User: My target is a transposase, possibly just one domain of it: MTIKSRRKHSAAFKAKIALEAVCGERTVAELAQQYEVHLSQIADWKRLLLERATDVFGAPSAPTTPTVDLKELHAKIGQLTLEKDFLQAALSKAELLSVGR
My starting binder is an antibody Fv: VH: QVQLQQSGPDVVRPGVSVKISCKGSGYLLTRSQPHWVKQSHAKSLEWIGVIFTSKGRTKYNQKFKGKAAITVDKSSSTAYLELARLTSEDSAIYYCASVGVFGTDDYWGQGTSVTVSS VL: DIVLTQSPATLSVTPGDSVSLSCRASQTVVRELHWYQQKSHESPRLLIKYATFRASGIPSRFSGSGSGTDFTLSINSVETEDFGMYFCQQSAAYPFTFGAGTKLELK

A model of the two together, with the target as the first chain:
Amino acid sequence: MTIKSRRKHSAAFKAKIALEAVCGERTVAELAQQYEVHLSQIADWKRLLLERATDVFGAPSAPTTPTVDLKELHAKIGQLTLEKDFLQAALSKAELLSVGR
Amino acid sequence: QVQLQQSGPDVVRPGVSVKISCKGSGYLLTRSQPHWVKQSHAKSLEWIGVIFTSKGRTKYNQKFKGKAAITVDKSSSTAYLELARLTSEDSAIYYCASVGVFGTDDYWGQGTSVTVSS
Amino acid sequence: DIVLTQSPATLSVTPGDSVSLSCRASQTVVRELHWYQQKSHESPRLLIKYATFRASGIPSRFSGSGSGTDFTLSINSVETEDFGMYFCQQSAAYPFTFGAGTKLELK
């Protein structure tokens, strides 16, 4: 039985492990054991890297929405008790990210 | 054009060793990991092991530890499989395969038949 | 070792039929499952890598699906050059293992 403590994984940590998985010297099973991370998490990180690799080399982006995550935006608004005009702008951007208008 | 060319078939007596070569054209071997696979029945494929060419590290299927030795000669772009103390159970076709990193194709040699006869 | 069980052992079909080949793993291989074709007197040829990605030069009539323990290779409208053996292989854990294969043959 393996007891696994909950850790927050930085983007750098995920990228490192995903790259190691793509390089193929260690299997996803070996990486799971070595870094004490669930096998399915490593598989997800590897898949995301493989599917999103072109985002690294994509064309210059047009002026678009800020790179603020919707969940993070909601949490920041709730914790900071920001003014309503800021919240409306943030929610409008979140609507653009989630579904077509 | 990338190819993996294996050495020709061997018919040997029990108890001897054989060494199978797998020559890659170009830099394929330096950018990939040569694997060896045994096919003793038309439907029965067994992974023997791999060599990671940058450091020469090997990984073996436990079933083949003590039987198989995988090496590489980087200067000639050639991987080798040596099989020790052959028995009739070692009679098979042996393949080398070069597995690429993300976005590359797998390449397989043509296979090398080893027949152990008394 | 991860056991890969392929079914059926043999499929007898007529050209133009569509077929599905099954591969089941004894434990999760997530998406580290690959499909190979082997015709008589030839080396294995990679068809599908990582469960769903077609290898270079493989016709679109071949497709793969599944994750975890249950995987399927589908051939839409079998052609005469498709007859032969089909193997699944996992790379999720050492040692790498193969299924026993499915023979696709003319009815």
How does it sit?

Advisor: Every structure and binding outcome here is computed, with no experimental measurement behind it. Numbering runs sequentially along each chain, without an antibody numbering scheme.

The Fv covers the target's Gly24–Thr27 loop and nearby helices. Heavy-chain Gln33 hydrogen-bonds to the target's Cys23 backbone, while heavy-chain Arg57 and Lys59 form salt bridges with target Glu25 and Glu30. Heavy-chain Val101 and Phe102 rest on target Val22. Light-chain Ala92 and Tyr94 hydrogen-bond in and beside the loop, and light-chain Val30, Arg31, Glu32 and Tyr50 meet the helix spanning target Leu39 to Arg47.

User: With light-chain E32L+Y50F+S91E, does the binder become less sticky?

Advisor: Yes, it is predicted to be far less sticky. Originally, light-chain Glu32 forms a salt bridge with target Lys46, light-chain Tyr50 leans on that lysine, and light-chain Ser91 grazes target Thr27. The candidate has no reliable pose. Losing the charge pair may hurt, but the three mutations cannot be separated.

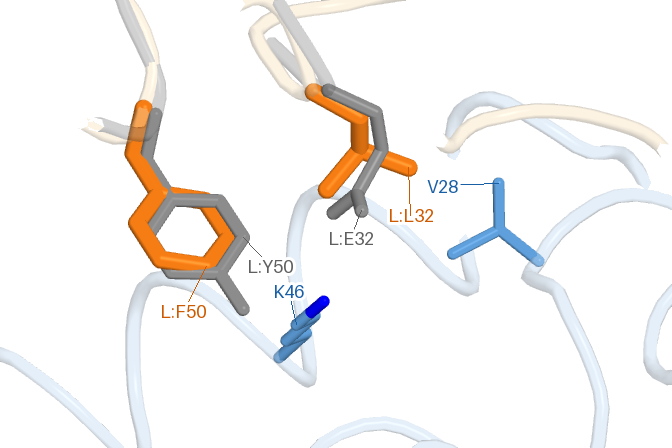
Light-chain E32L+Y50F near target Val28 and Lys46, with old side chains gray, new ones orange and target residues blue. The close-ups each come from a single predicted structure, whose polar contacts are dashed; the text goes by what most predictions agree on, which may be fewer bonds.

User: Does light-chain V30N improve complementarity at the interface?

Advisor: No, predicted binding worsens sharply, and no dependable pose emerges. Light-chain Val30, in CDR-L1, lies against target Leu39 and Ala43. Those greasy side chains probably offer a polar amide little in return for shedding its water.

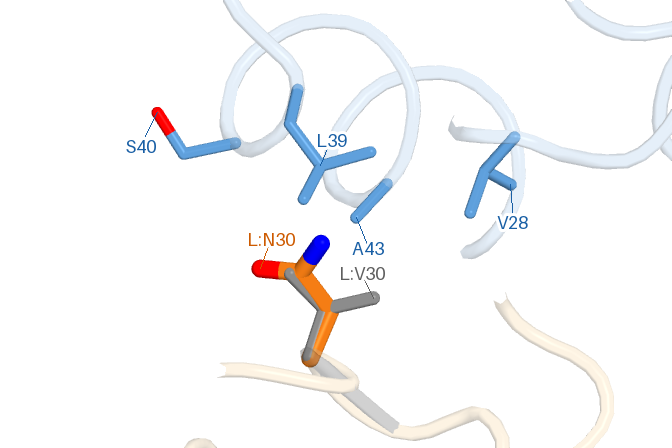
Light-chain V30N beside target Leu39, Ser40 and Ala43.

User: Does heavy-chain F52L + light-chain E32T enhance binding?

Advisor: No, it greatly reduces predicted binding. The mutations remove the heavy-chain ring resting on target Glu25 and the light-chain charge paired with target Lys46, and the candidate cannot be placed with confidence. Either loss could be responsible, so the starting design remains the running best.

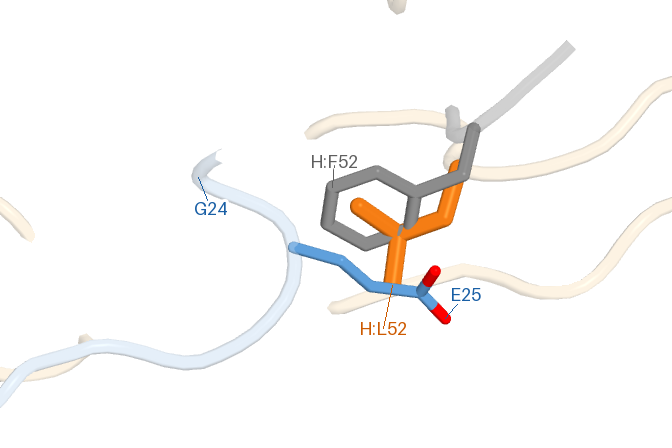
Heavy-chain F52L beside target Gly24 and Glu25.

User: Does light-chain A92D bind less or more avidly than the running best?

Advisor: Much less avidly, by prediction. Light-chain Ala92, in CDR-L3, uses its backbone to hydrogen-bond with target Thr27 and Ala29. Aspartate yields no trustworthy pose, perhaps because it brings a charge into nonpolar surroundings.

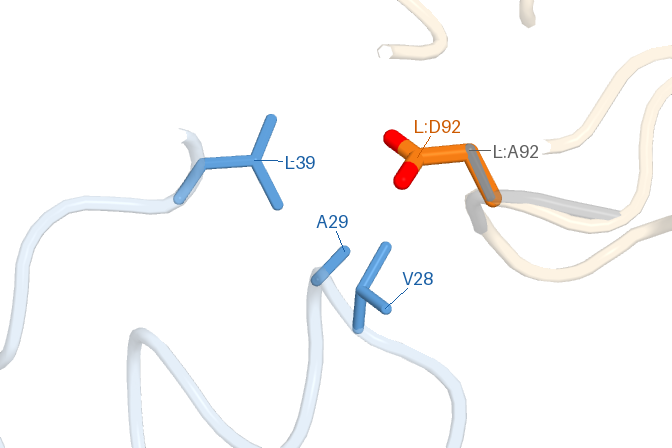
Light-chain A92D near target Val28, Ala29 and Leu39.

User: What's the binding verdict on light-chain F53M+A92V?

Advisor: Favorable: stronger predicted binding, making this the running best. Light-chain Val92 keeps both backbone hydrogen bonds and adds nonpolar contact with target Val28, although light-chain Tyr94 loses its bond to the target's Glu25 backbone. Neither residue at light-chain 53 makes steady contact here. Valine is the likelier contributor, but both mutations carry forward together.

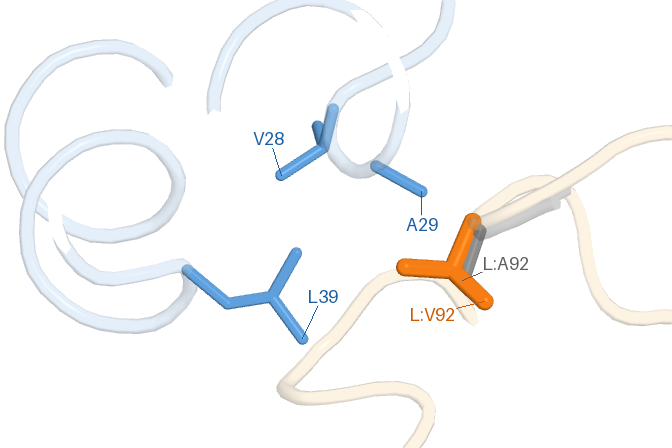
Light-chain A92V near target Val28, Ala29 and Leu39.

User: With heavy-chain R57I + light-chain V30A, does the binder become less sticky?

Advisor: Yes, less sticky in the prediction. Isoleucine gives up the arginine's salt bridge to target Glu25, and alanine only brushes target Leu39, Ser40 and Ala43, where valine sat snugly. The binder shifts, and heavy-chain Lys55 picks up target Glu25, but the heavy-chain Gln33 hydrogen bond and Lys59 salt bridge disappear. Neither mutation is kept.

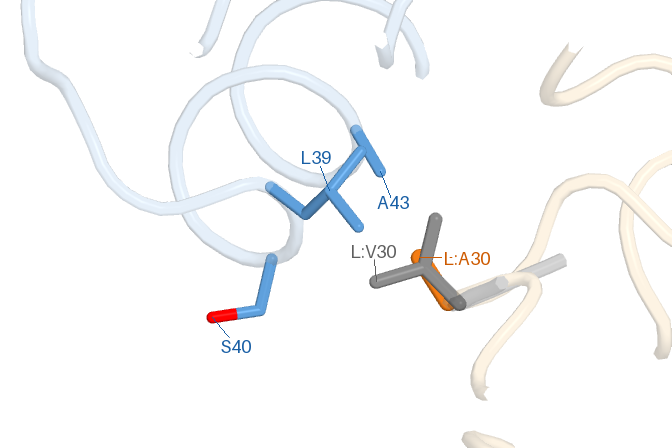
Light-chain V30A beside target Leu39, Ser40 and Ala43.

User: Does light-chain Y94R improve complementarity?

Advisor: Yes, predicted binding improves, and this becomes the running best. Light-chain Tyr94 hydrogen-bonds to the target's Gly24 backbone and lies against target Thr27 and Glu30. Arginine keeps the first two contacts, adds a bond to the target's Glu25 backbone and forms a salt bridge with Glu30, which heavy-chain Lys59 releases as the pose shifts. Its positive tip, with several hydrogen-bond donors, seems well suited to this oxygen-rich site.

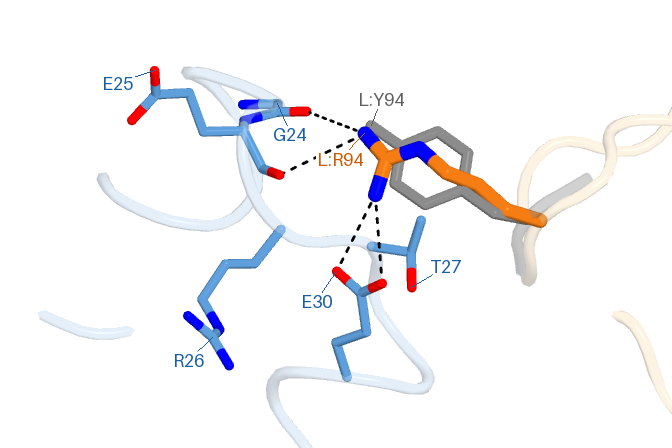
Light-chain Y94R beside the target's Gly24–Thr27 loop and Glu30.

User: Does heavy-chain F52S + light-chain A93I+R94N enhance binding?

Advisor: No, predicted binding falls steeply. Heavy-chain Ser52 trades ring contact for a hydrogen bond to target Glu25, and light-chain Ile93 settles against target Ala29. However, light-chain Asn94 holds none of the arginine's contacts, and light-chain Val92 slips off target Val28. These losses probably outweigh the gains, even with heavy-chain Lys59 returning to target Glu30.

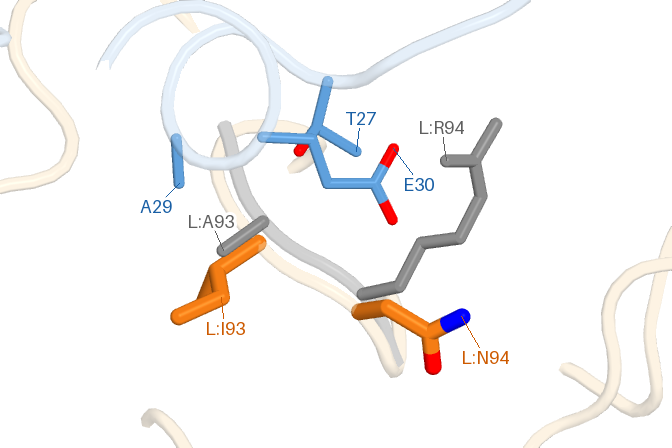
Light-chain A93I+R94N near target Thr27, Ala29 and Glu30.

User: Does heavy-chain F102L bind less or more avidly than the running best?

Advisor: About equally avidly, as modelled. The pose moves, but leucine covers target Val22 as phenylalanine does, suggesting this CDR-H3 contact can do without an aromatic ring. The running best keeps phenylalanine.

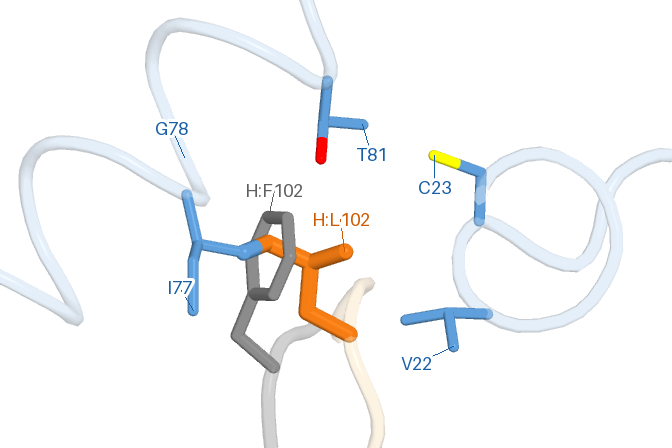
Heavy-chain F102L with target Val22, Cys23, Ile77, Gly78 and Thr81.

User: What's the verdict on heavy-chain Q33L + light-chain T28I+R94F?

Advisor: Unfavorable: weaker predicted binding. Heavy-chain Leu33 touches target Gly24 but cannot make glutamine's bond to the Cys23 backbone. Light-chain Phe94 lies on target Thr27 and Glu30 without arginine's hydrogen bonds or salt bridge, and light-chain 28 only skims target Leu39 either way. New heavy-chain hydrogen bonds to target Glu25 apparently fail to compensate.

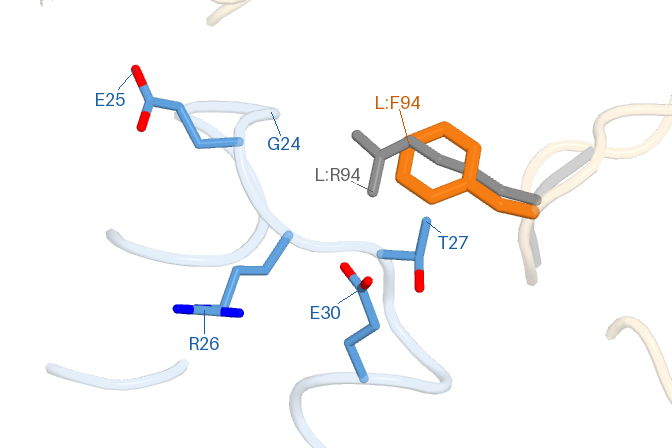
Light-chain R94F beside the target's Gly24–Thr27 loop and Glu30.

User: With light-chain V92H, does the binder become less sticky?

Advisor: Yes, it is expected to be much less sticky. Histidine keeps the backbone bond to target Thr27 and touches target Ala29, but loses the backbone bond to Ala29 and the contact with target Val28. The pose shifts, suggesting that the larger, polar ring fits poorly.

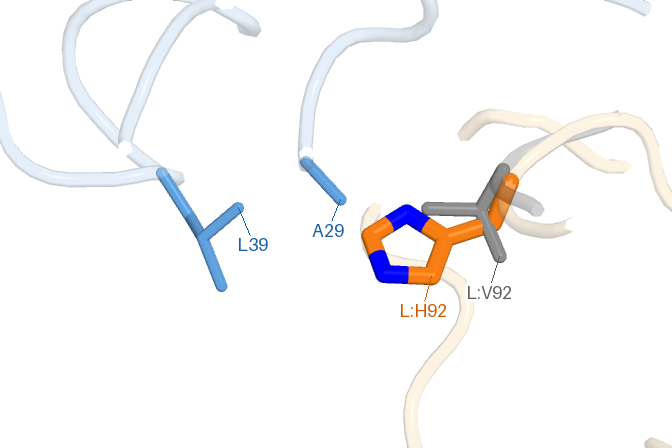
Light-chain V92H near target Ala29 and Leu39.

User: Does light-chain Y50I+R94H+F96H improve complementarity?

Advisor: No, computed binding worsens. Light-chain Ile50 loses the tyrosine's close fit against target Lys46 and Leu50. Light-chain His94 retains only the contact with target Thr27, and light-chain His96 leaves that threonine, which phenylalanine touches. Heavy-chain Lys59 regains target Glu30, but with three sites thinned, no single mutation can take the blame.

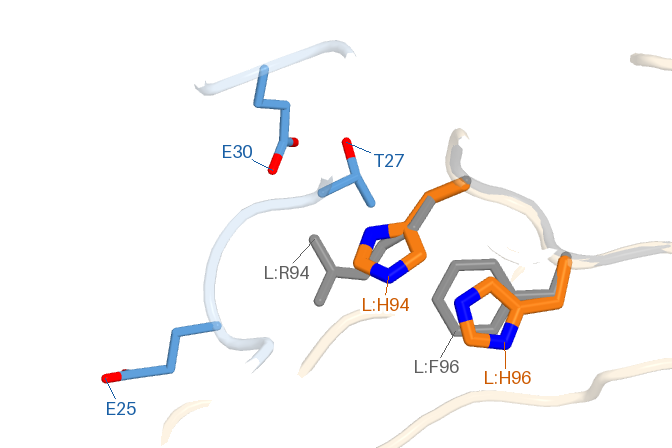
Light-chain R94H+F96H near target Glu25, Thr27 and Glu30.

User: Does heavy-chain F52Y + light-chain V92N enhance binding?

Advisor: No, it reduces predicted binding. Heavy-chain Tyr52 rests on target Glu25 just as phenylalanine does. Light-chain Asn92 keeps the bond to target Thr27 but loses both the Val28 contact and the Ala29 backbone bond. That resembles histidine at this position, making asparagine the likelier cause.

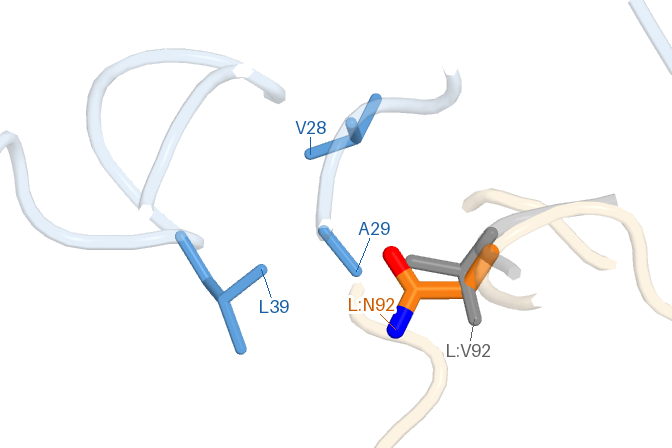
Light-chain V92N near target Val28, Ala29 and Leu39.

User: Does light-chain V30A+R31T+T52S bind less or more avidly than the running best?

Advisor: More avidly, by prediction, so all three mutations enter the running best. Light-chain Arg31 presses against target Arg47, two positive charges together, and threonine plausibly relieves that repulsion. Light-chain Ala30 touches target Leu39 and Ala43 more lightly than valine, while light-chain 52 makes no steady contact either way. The shifted pose brings heavy-chain Val101 onto target Cys23. V30A also appears in an earlier, weaker candidate, so its own effect is unresolved.

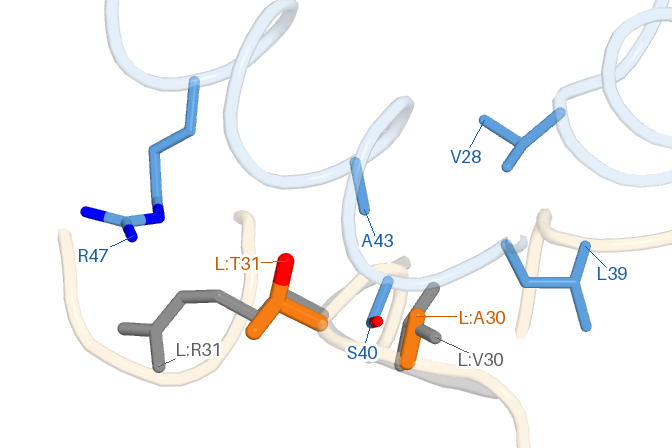
Light-chain V30A+R31T near target Leu39, Ala43 and Arg47.

User: What's the verdict on heavy-chain R57I alone?

Advisor: Indifferent: no real change in predicted binding, and arginine stays. The salt bridge to target Glu25 goes, but the binder shifts so that heavy-chain Lys55 forms one instead, which may compensate. Heavy-chain Val101 and Phe102 leave target Cys23, and Phe102 reaches target Leu49.

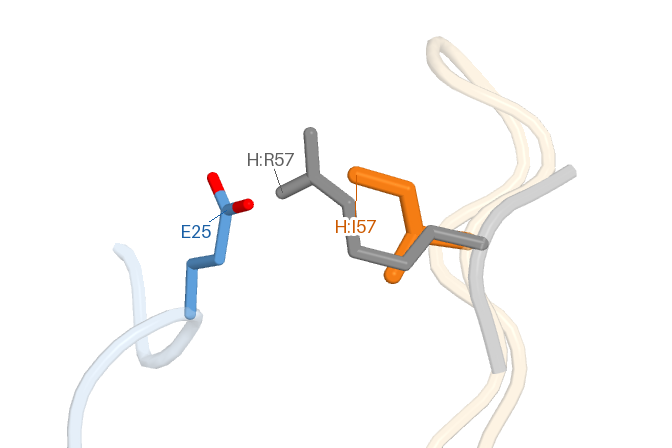
Heavy-chain R57I beside target Glu25.

User: With light-chain T31E+Y50G, does the binder become less sticky?

Advisor: Yes, less sticky as modelled. Light-chain Glu31 gains a salt bridge to target Arg47, which threonine only grazes, but also approaches the negative target Asp44. Light-chain Gly50 loses the tyrosine's contacts with target Lys46 and Leu50, and light-chain Glu32 nestles less closely against Lys46. Either the repulsion or the missing ring could cancel the gain.

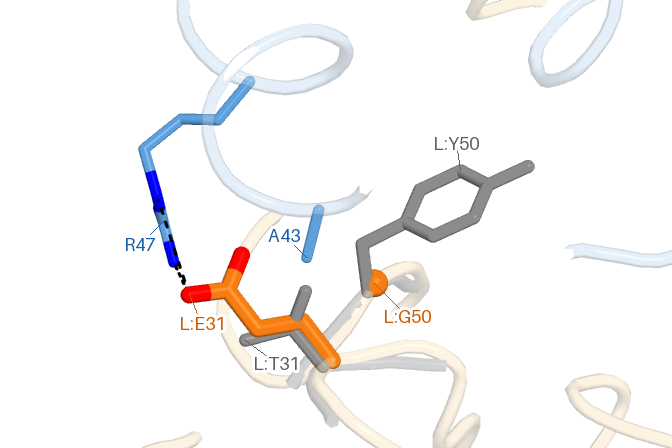
Light-chain T31E+Y50G near target Ala43 and Arg47.

User: Does heavy-chain K55R improve complementarity?

Advisor: No, predicted binding is essentially unchanged, so lysine stays. Neither side chain at this CDR-H2 position makes lasting contact with the target in this pose, and the charge is the same.

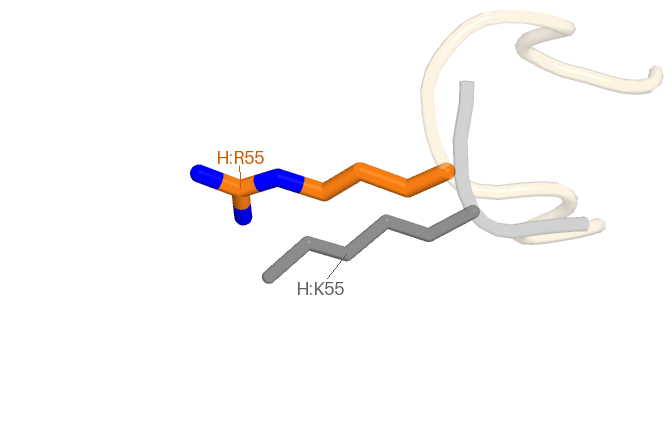
Heavy-chain K55R, with no target residue close enough to draw.

User: Which design is best overall, and what does this target want?

Advisor: The best carries light-chain V30A+R31T+T52S+F53M+A92V+Y94R and the original heavy chain. It is predicted to bind far better than the start, with moderate confidence in the interface, where light-chain Met53 now touches target Glu51.

Its sequence is: VH: QVQLQQSGPDVVRPGVSVKISCKGSGYLLTRSQPHWVKQSHAKSLEWIGVIFTSKGRTKYNQKFKGKAAITVDKSSSTAYLELARLTSEDSAIYYCASVGVFGTDDYWGQGTSVTVSS VL: DIVLTQSPATLSVTPGDSVSLSCRASQTVATELHWYQQKSHESPRLLIKYASMRASGIPSRFSGSGSGTDFTLSINSVETEDFGMYFCQQSVARPFTFGAGTKLELK

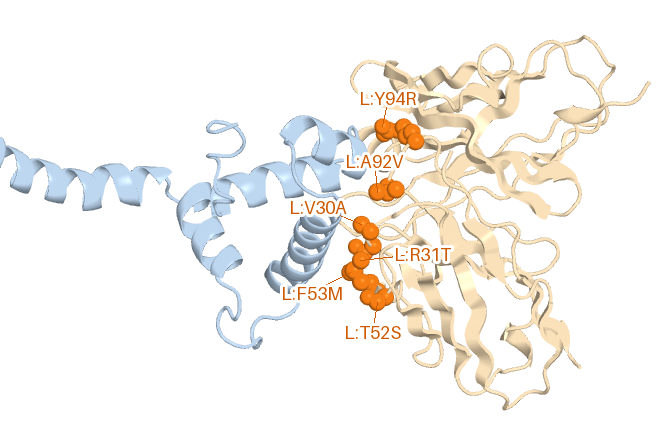
The final complex, with the target pale blue, the binder pale orange and side chains that differ from the start as orange spheres.

The predictions favor a firm hold on the target's Gly24–Glu30 stretch. Light-chain 94 does best with arginine, reaching the loop's backbone and Glu30. Light-chain 92 suits a compact nonpolar residue such as valine, which touches target Val28 and preserves the backbone bonds to Thr27 and Ala29.

Along the neighboring helix, they favor a small nonpolar residue at light-chain 30 and, tentatively, a neutral one at light-chain 31. Light-chain Glu32 and Tyr50 around target Lys46, light-chain Phe96 on target Thr27, heavy-chain Gln33 at target Cys23 and an aromatic heavy-chain 52 on target Glu25 all look worth keeping, though they are only ever changed in combinations. Heavy-chain 102 accepts either phenylalanine or leucine against target Val22, and heavy-chain 55 and 57 each tolerate the single swap tried.

The predictions argue against polar or charged residues at light-chain 92, asparagine at light-chain 30, giving up light-chain Arg94 and, less certainly, a positive charge facing target Arg47.